Student: A tyrosine on one of the target's strands meets three residues of the starting nanobody. It belongs to a CMP/dCMP-type deaminase domain-containing protein from Oceanobacillus zhaokaii.

Target: MYTNAIRHTQEQLQTDDLSGYIMYASGEPCPMCLTAMYFAGIEKVYYCASVDAAAEVGLGEPKMIYEDLQITKAERSLSMVQMPLNEGQENPMKLWKERS

Starting nanobody: QVQLVETGGGLVQAGGSLRLSCAASGNISSLSIMGWYRQAPGKQRELVAAINSNGVLLYADSVQGRFTISRDNAKNAVYLQMNSLTPEDTAVYFCNAKDIDYERLRLLADYWGQGTQVTVSS

Predicted starting complex, target first:
């Protein structure tokens, strides 16, 4: 699986902002590439090979991740556990807000 | 060391077509990305279309469906087929090629052509 096509394009063009541009790629973006496209401002991508086609040749992790994202967090293969703050602990979201 | 030679600009009526060509001398075997920028009077230079060495394409929204970029890796050449031209496409078009050190994420080279005028009359 190749996961960095959009980041390579941003680096090759020397810009983080691709708003107003349409991308054509040989394969459906993996979830990591999709996230990079969102942050770059890309609103449209045309692709040829789907993640289903990639899975048929042994490159199945993107398909599995897309499926995981469609189900509830508790059911995902990546276990994520929220640990609420104890009394007296500093809230990281409050700290982040104060720094911006 | 590397020179970009542009051809194909000119005057055309609205609705017409032009094909721009750009060839790199010196045959740098893997230019990372090649493309076309344009600059209309009083405007900033903008990227029109780009194609990288892996065949990923990028088009400005304003030209999608009308312009087609292509690359001949054996000749280190890039082409821009421009169809359904409008007066708003009038600009100087510049060929660009970049070479990137992907491991260090830094620009090794940034080559520009001298530009070719495209004028679309109504």

How do they fit together?

Tutor: All structures and binding effects here are computed, not observed. Numbering is sequential along each chain. The tyrosine is target Y24. Binder L57, Y59 and D61 form backbone hydrogen bonds with target Y24, I22 and G20, while CDR1 and CDR3 meet the helix carrying target H8, Q12 and L13.

Student: In the first trial, is L57I+Y59L likely to strengthen binding?

Tutor: Yes, likely, and it becomes the best design so far. Both CDR2 residues keep their backbone bonds and their packing on target Y24. Binder V56 gains target A25, and binder Q64 bonds to target Y46. The aliphatic pair may seat the strand better.

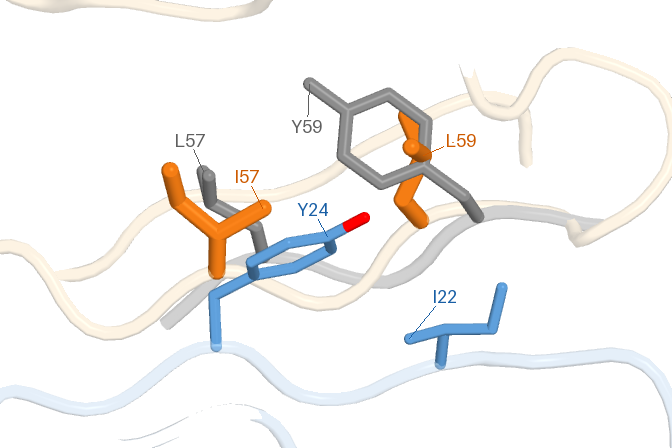
L57I+Y59L beside target I22 and Y24, with old side chains gray, new ones orange and target residues blue. Each close-up shows one of several predicted models, with close polar atoms joined by dashes; the description keeps to bonds found in a majority of the models.

Student: What does S32I+L58I+L59A do to predicted binding?

Tutor: It weakens it greatly. S32 in CDR1 had no stable contact, but binder L58 lay on target Y21 and M23, and binder L59 on target Y24. The variant has no reliable placement, so the cause is unclear.

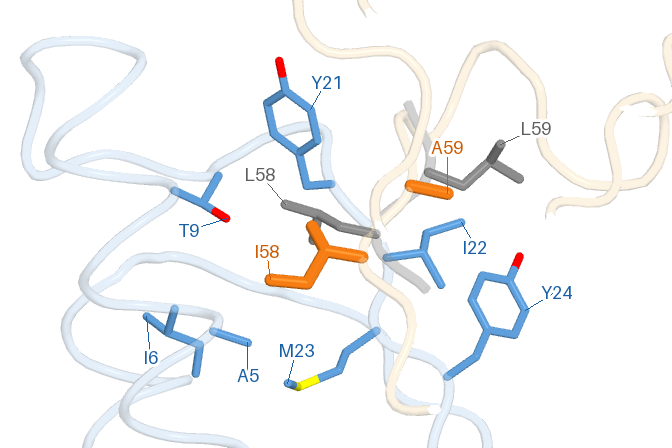
L58I+L59A with target T9, Y21, M23 and Y24.

Student: How would you describe the impact of L58I+K98R?

Tutor: Negligible, most likely, so it is not kept. The binder shifts, and its I58 adds target A5, I6 and T9 to Y21 and M23. In CDR3, R98 trades lysine's packing on target Q12 for a hydrogen bond to target H8 and a salt bridge with target E11. Extra contacts need not mean an improvement.

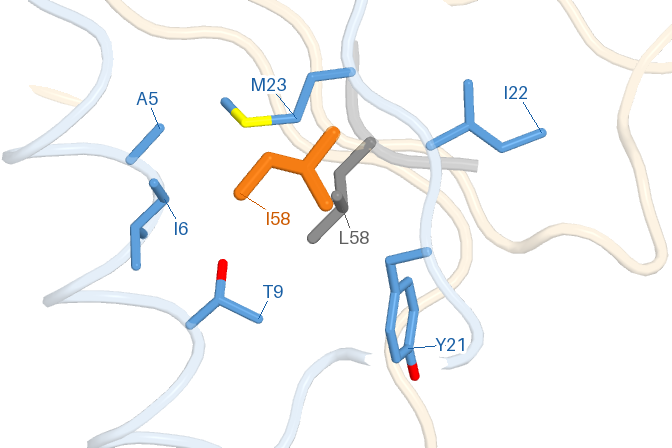
L58I with target A5, I6, T9, Y21 and M23.

Student: What would you expect L59D+Y102K to do to binding, if anything?

Tutor: Probably weaken it severely. Binder L59 packed on target Y24, and Y102 in CDR3 on target H8. No dependable pose remains. Aspartate's charge may suit that hydrophobic spot poorly, though the lysine could also be responsible.

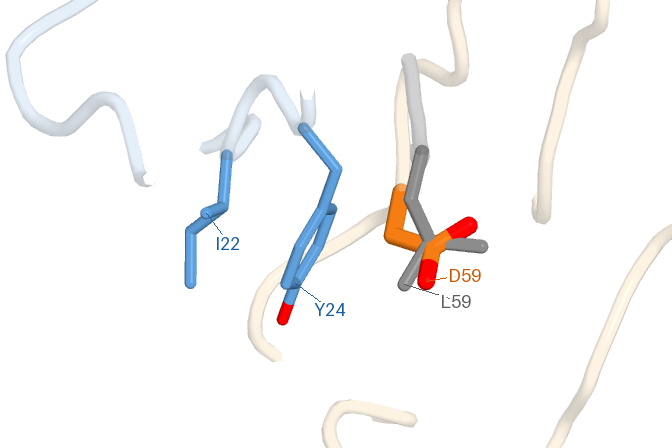
L59D beside target I22 and Y24.

Student: Is G55S+L59F predicted to bind worse than the best design so far?

Tutor: Yes, far worse, with no convincing pose. G55 in CDR2 only grazed target Y24, where binder L59 packs. The original tyrosine fit at 59, so a ring alone is a poor explanation. Losing glycine's flexibility might matter.

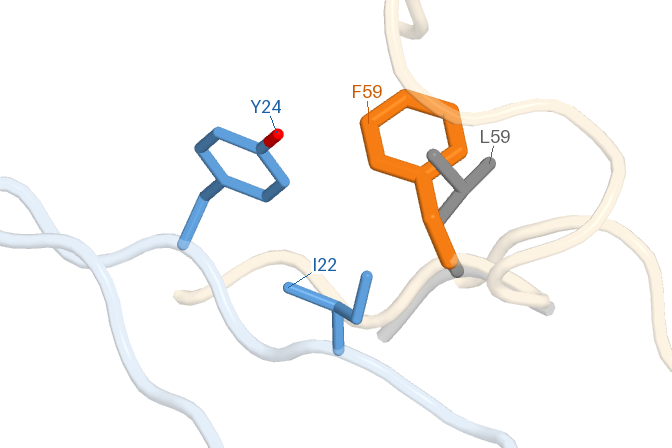
L59F near target I22 and Y24.

Student: Up, down or flat: how does L58I+L59A+K98R affect predicted binding?

Tutor: Down, and its placement is uncertain. L58I+K98R alone held level, so L59A makes the difference in this background, perhaps because alanine gives up leucine's packing on target Y24.

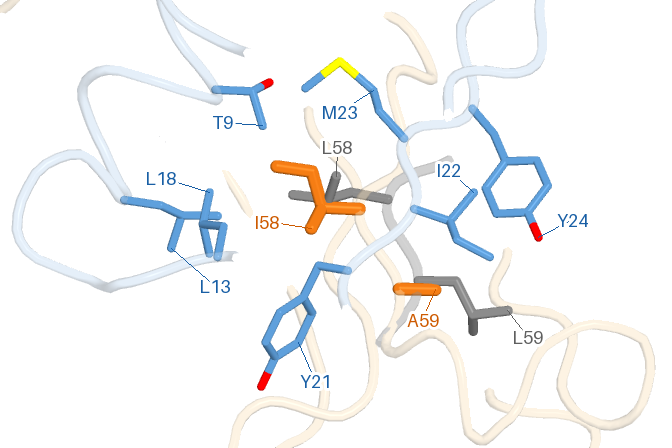
L58I+L59A with target Y21, I22, M23 and Y24.

Student: Is I100T+Y102S likely to strengthen binding?

Tutor: Yes, likely, and we carry it forward. Both CDR3 residues packed on target H8. Now binder T100 rests on target Q12, and binder S102 makes no lasting contact. Binder L58 gains target T9 but loses Y21, and binder L105 reaches target E11. Smaller, polar side chains may sit more easily along this polar helix face.

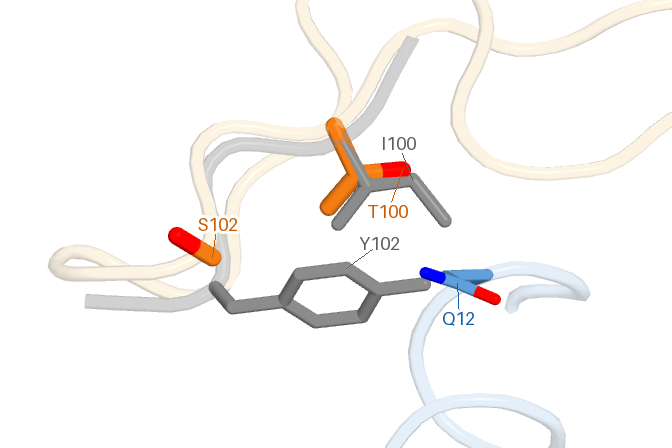
I100T+Y102S near target Q12, with the old binder laid onto the new pose.

Student: What does L58I+L59V do to predicted binding?

Tutor: Nothing notable, so we leave it behind. Binder I58 adds target L13 and Y21 to leucine's T9, L18 and M23. Binder V59 keeps the backbone bond and packs on target I22 and Y24, while binder Q64 loses its bond to target Y46. Similar hydrophobic side chains seem interchangeable here.

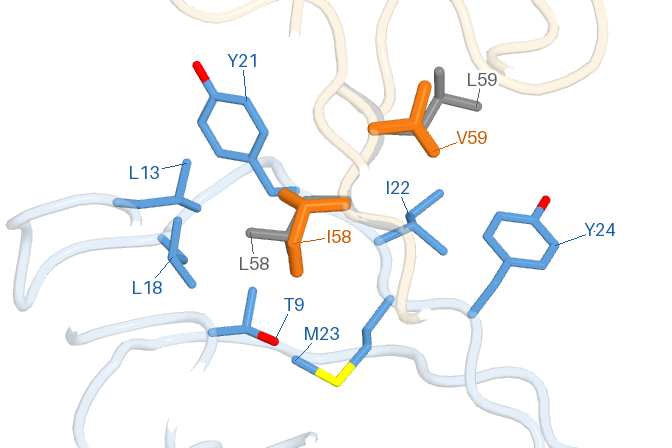
L58I+L59V with target T9, L13, Y21, I22, M23 and Y24.

Student: How would you describe the impact of N54E+I57G+L105G?

Tutor: Negligible, most likely, and the best design so far stays. In CDR2, position 54 leaves target A5 and only brushes H8, while G57 loses its packing on target Y24 but keeps the backbone bond. In CDR3, G105 swaps packing on target E11 for a backbone bond to Q14. At binder position 57, the backbone may matter more than the side chain.

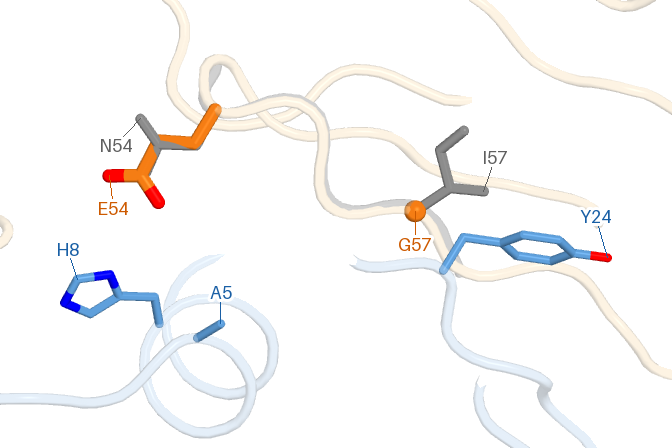
N54E+I57G with target A5, H8 and Y24.

Student: What would you expect from N52F+L58G+T100Y?

Tutor: Probably much weaker binding, with no trustworthy pose. N52 in CDR2 hydrogen-bonded to target T9 and the backbone of A5, which phenylalanine's ring cannot do. Glycine removes the side chain lying on target T9, L18 and M23, and tyrosine adds bulk by target Q12. Any of these could hurt.

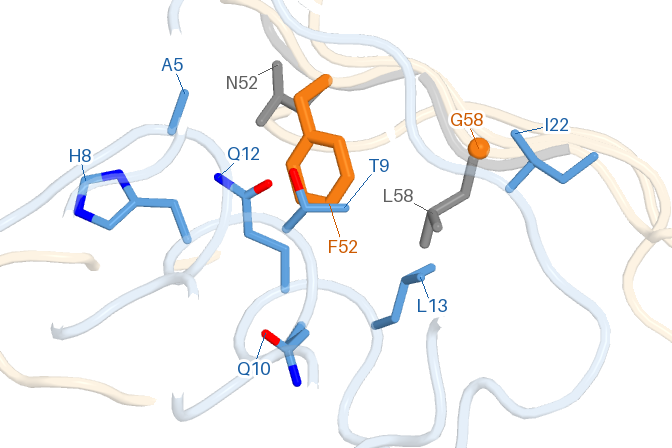
N52F+L58G laid onto the earlier design's pose, near target A5, H8, T9 and L13.

Student: Is L58I+L59A+N96G predicted to bind worse than the best design so far?

Tutor: No, it is better and takes over. The pose shifts, with binder I58 covering target A5, I6, T9, Y21 and M23. Binder A59 keeps only its backbone bond to target I22. G96 in CDR3 skims target Q12, where asparagine had no stable contact. CDR1 moves from target Q12 and L13 to A5 and H8, with binder S32 bonding to that histidine. L58I+L59A appeared in earlier setbacks, so its effect seems to depend on the surrounding residues.

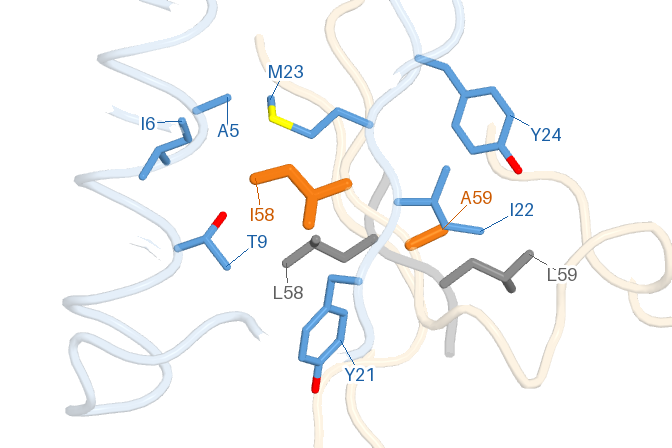
L58I+L59A with target A5, I6, T9, Y21, I22 and M23.

Student: Up, down or flat for predicted binding with A97V+T100R?

Tutor: Down, sharply. In CDR3, A97 had a backbone bond to target Q12, and T100 lightly touched target H8. Neither replacement holds a contact, and binder S32 loses its bond to target H8. The larger side chains may displace the loops.

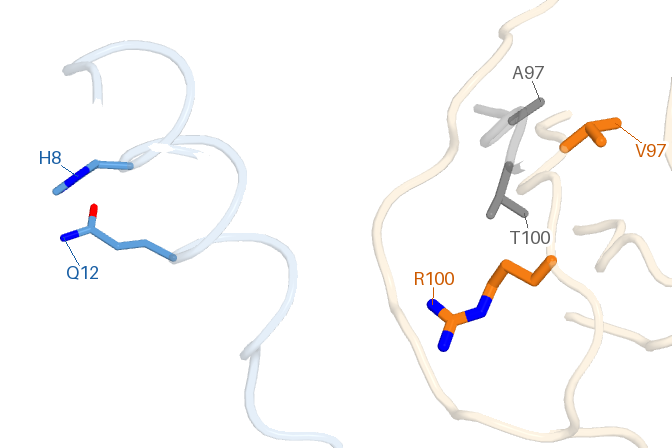
A97V+T100R near target H8 and Q12.

Student: Is G96N+T100I likely to strengthen binding?

Tutor: No, it probably weakens it considerably. Binder N96 loses glycine's light touch on target Q12, and binder I100 packs there instead. The pose shifts, and CDR1 loses target A5 and H8, which may explain the drop.

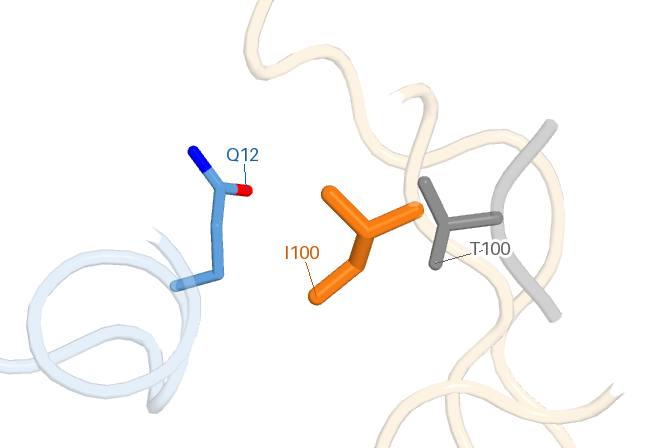
T100I near target Q12, with the old binder laid onto the new pose.

Student: What does S32I+K98R do to predicted binding?

Tutor: It weakens it greatly. Binder I32 cannot replace serine's hydrogen bond to target H8. Binder R98 retains the salt bridge with target E11 but loses lysine's packing on target H8, E11 and Q12. The grip on the helix seems to loosen.

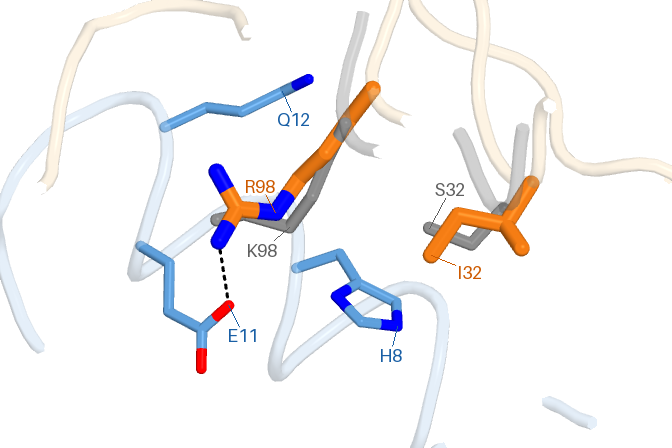
S32I+K98R with target H8, E11 and Q12.

Student: How would you describe the impact of S32I+G96N+K98R?

Tutor: Positive, most likely, making it the best design so far. Binder I32 merely brushes target N4, but binder N96 now hydrogen-bonds to target H8. Binder R98 packs on that histidine and keeps the salt bridge. Only G96N separates this from the previous trial, so it earns the credit in this background, plausibly by replacing serine's lost bond.

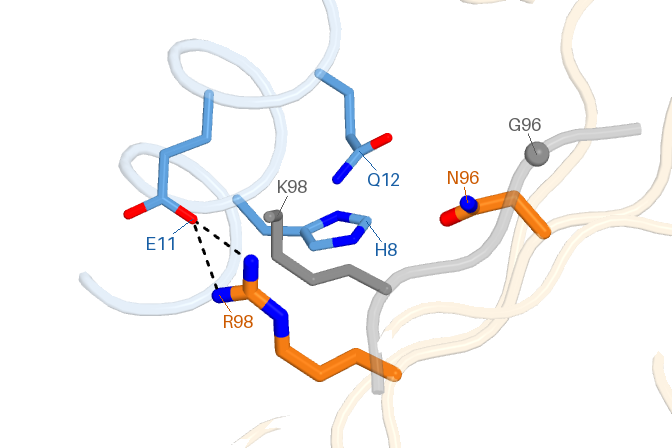
G96N+K98R with target H8, E11 and Q12.

Student: What would you expect V56N+A59L to do to binding?

Tutor: Probably weaken it substantially, so it is dropped. In CDR2, N56 keeps valine's contacts with target Y2 and A25 and bonds to the backbone of S26, but loses M1. Binder N54 also loses its bond to target M1, while binder L59 regains target Y24. Weaker anchoring at the target's N-terminus may outweigh the gains.

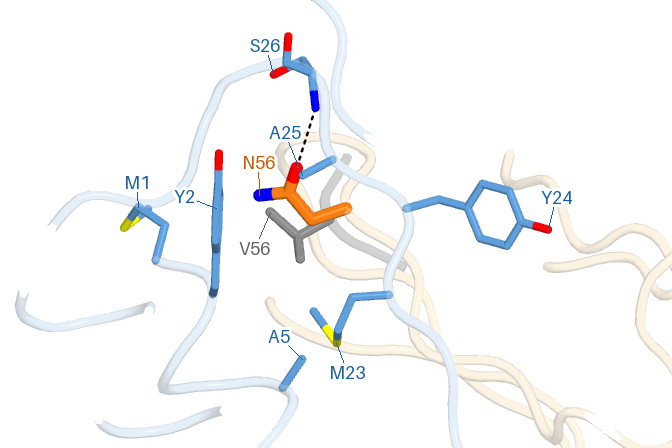
V56N with target M1, Y2, A25 and S26.

Student: Which design is best overall?

Tutor: The one made by S32I+G96N+K98R. It has a confidently modelled interface and is predicted to bind far better than the start. Its net changes are S32I+L57I+L58I+Y59A+K98R+I100T+Y102S.

Final sequence: QVQLVETGGGLVQAGGSLRLSCAASGNISSLIIMGWYRQAPGKQRELVAAINSNGVIIAADSVQGRFTISRDNAKNAVYLQMNSLTPEDTAVYFCNARDTDSERLRLLADYWGQGTQVTVSS

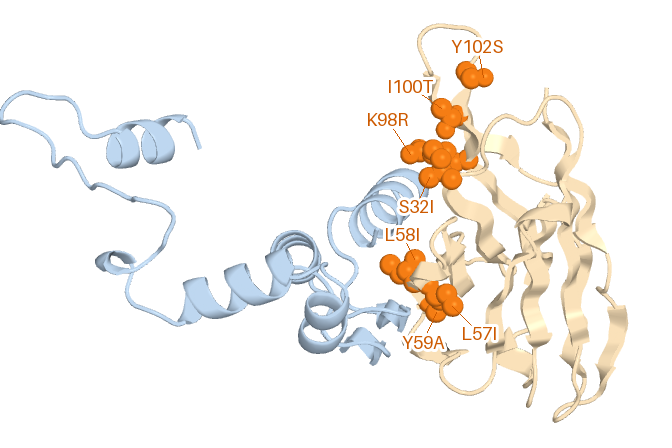
The final complex, with the target pale blue, the binder pale orange and side chains that differ from the start as orange spheres.

Student: What does this target want from a binder?

Tutor: The predictions favor backbone pairing from binder positions 57, 59 and 61 to target Y24, I22 and G20. They favor leucine or isoleucine at binder 58 against target M23 and its neighbors, valine at 56 by the target's N-terminus, and a small or aliphatic side chain at 59, depending on context.

Along the helix, they favor a hydrogen-bond partner for target H8, either serine at binder 32 or asparagine at 96, and a positive charge at 98 facing target E11. Small polar residues suit binder 100 and 102, and asparagines at 52 and 54 bond to the backbone of target M1.

They argue against leaving target H8 without a partner. Charge at binder 59, glycine at 58 and bulk at 52 or 100 also look risky, though each was tried only alongside other mutations.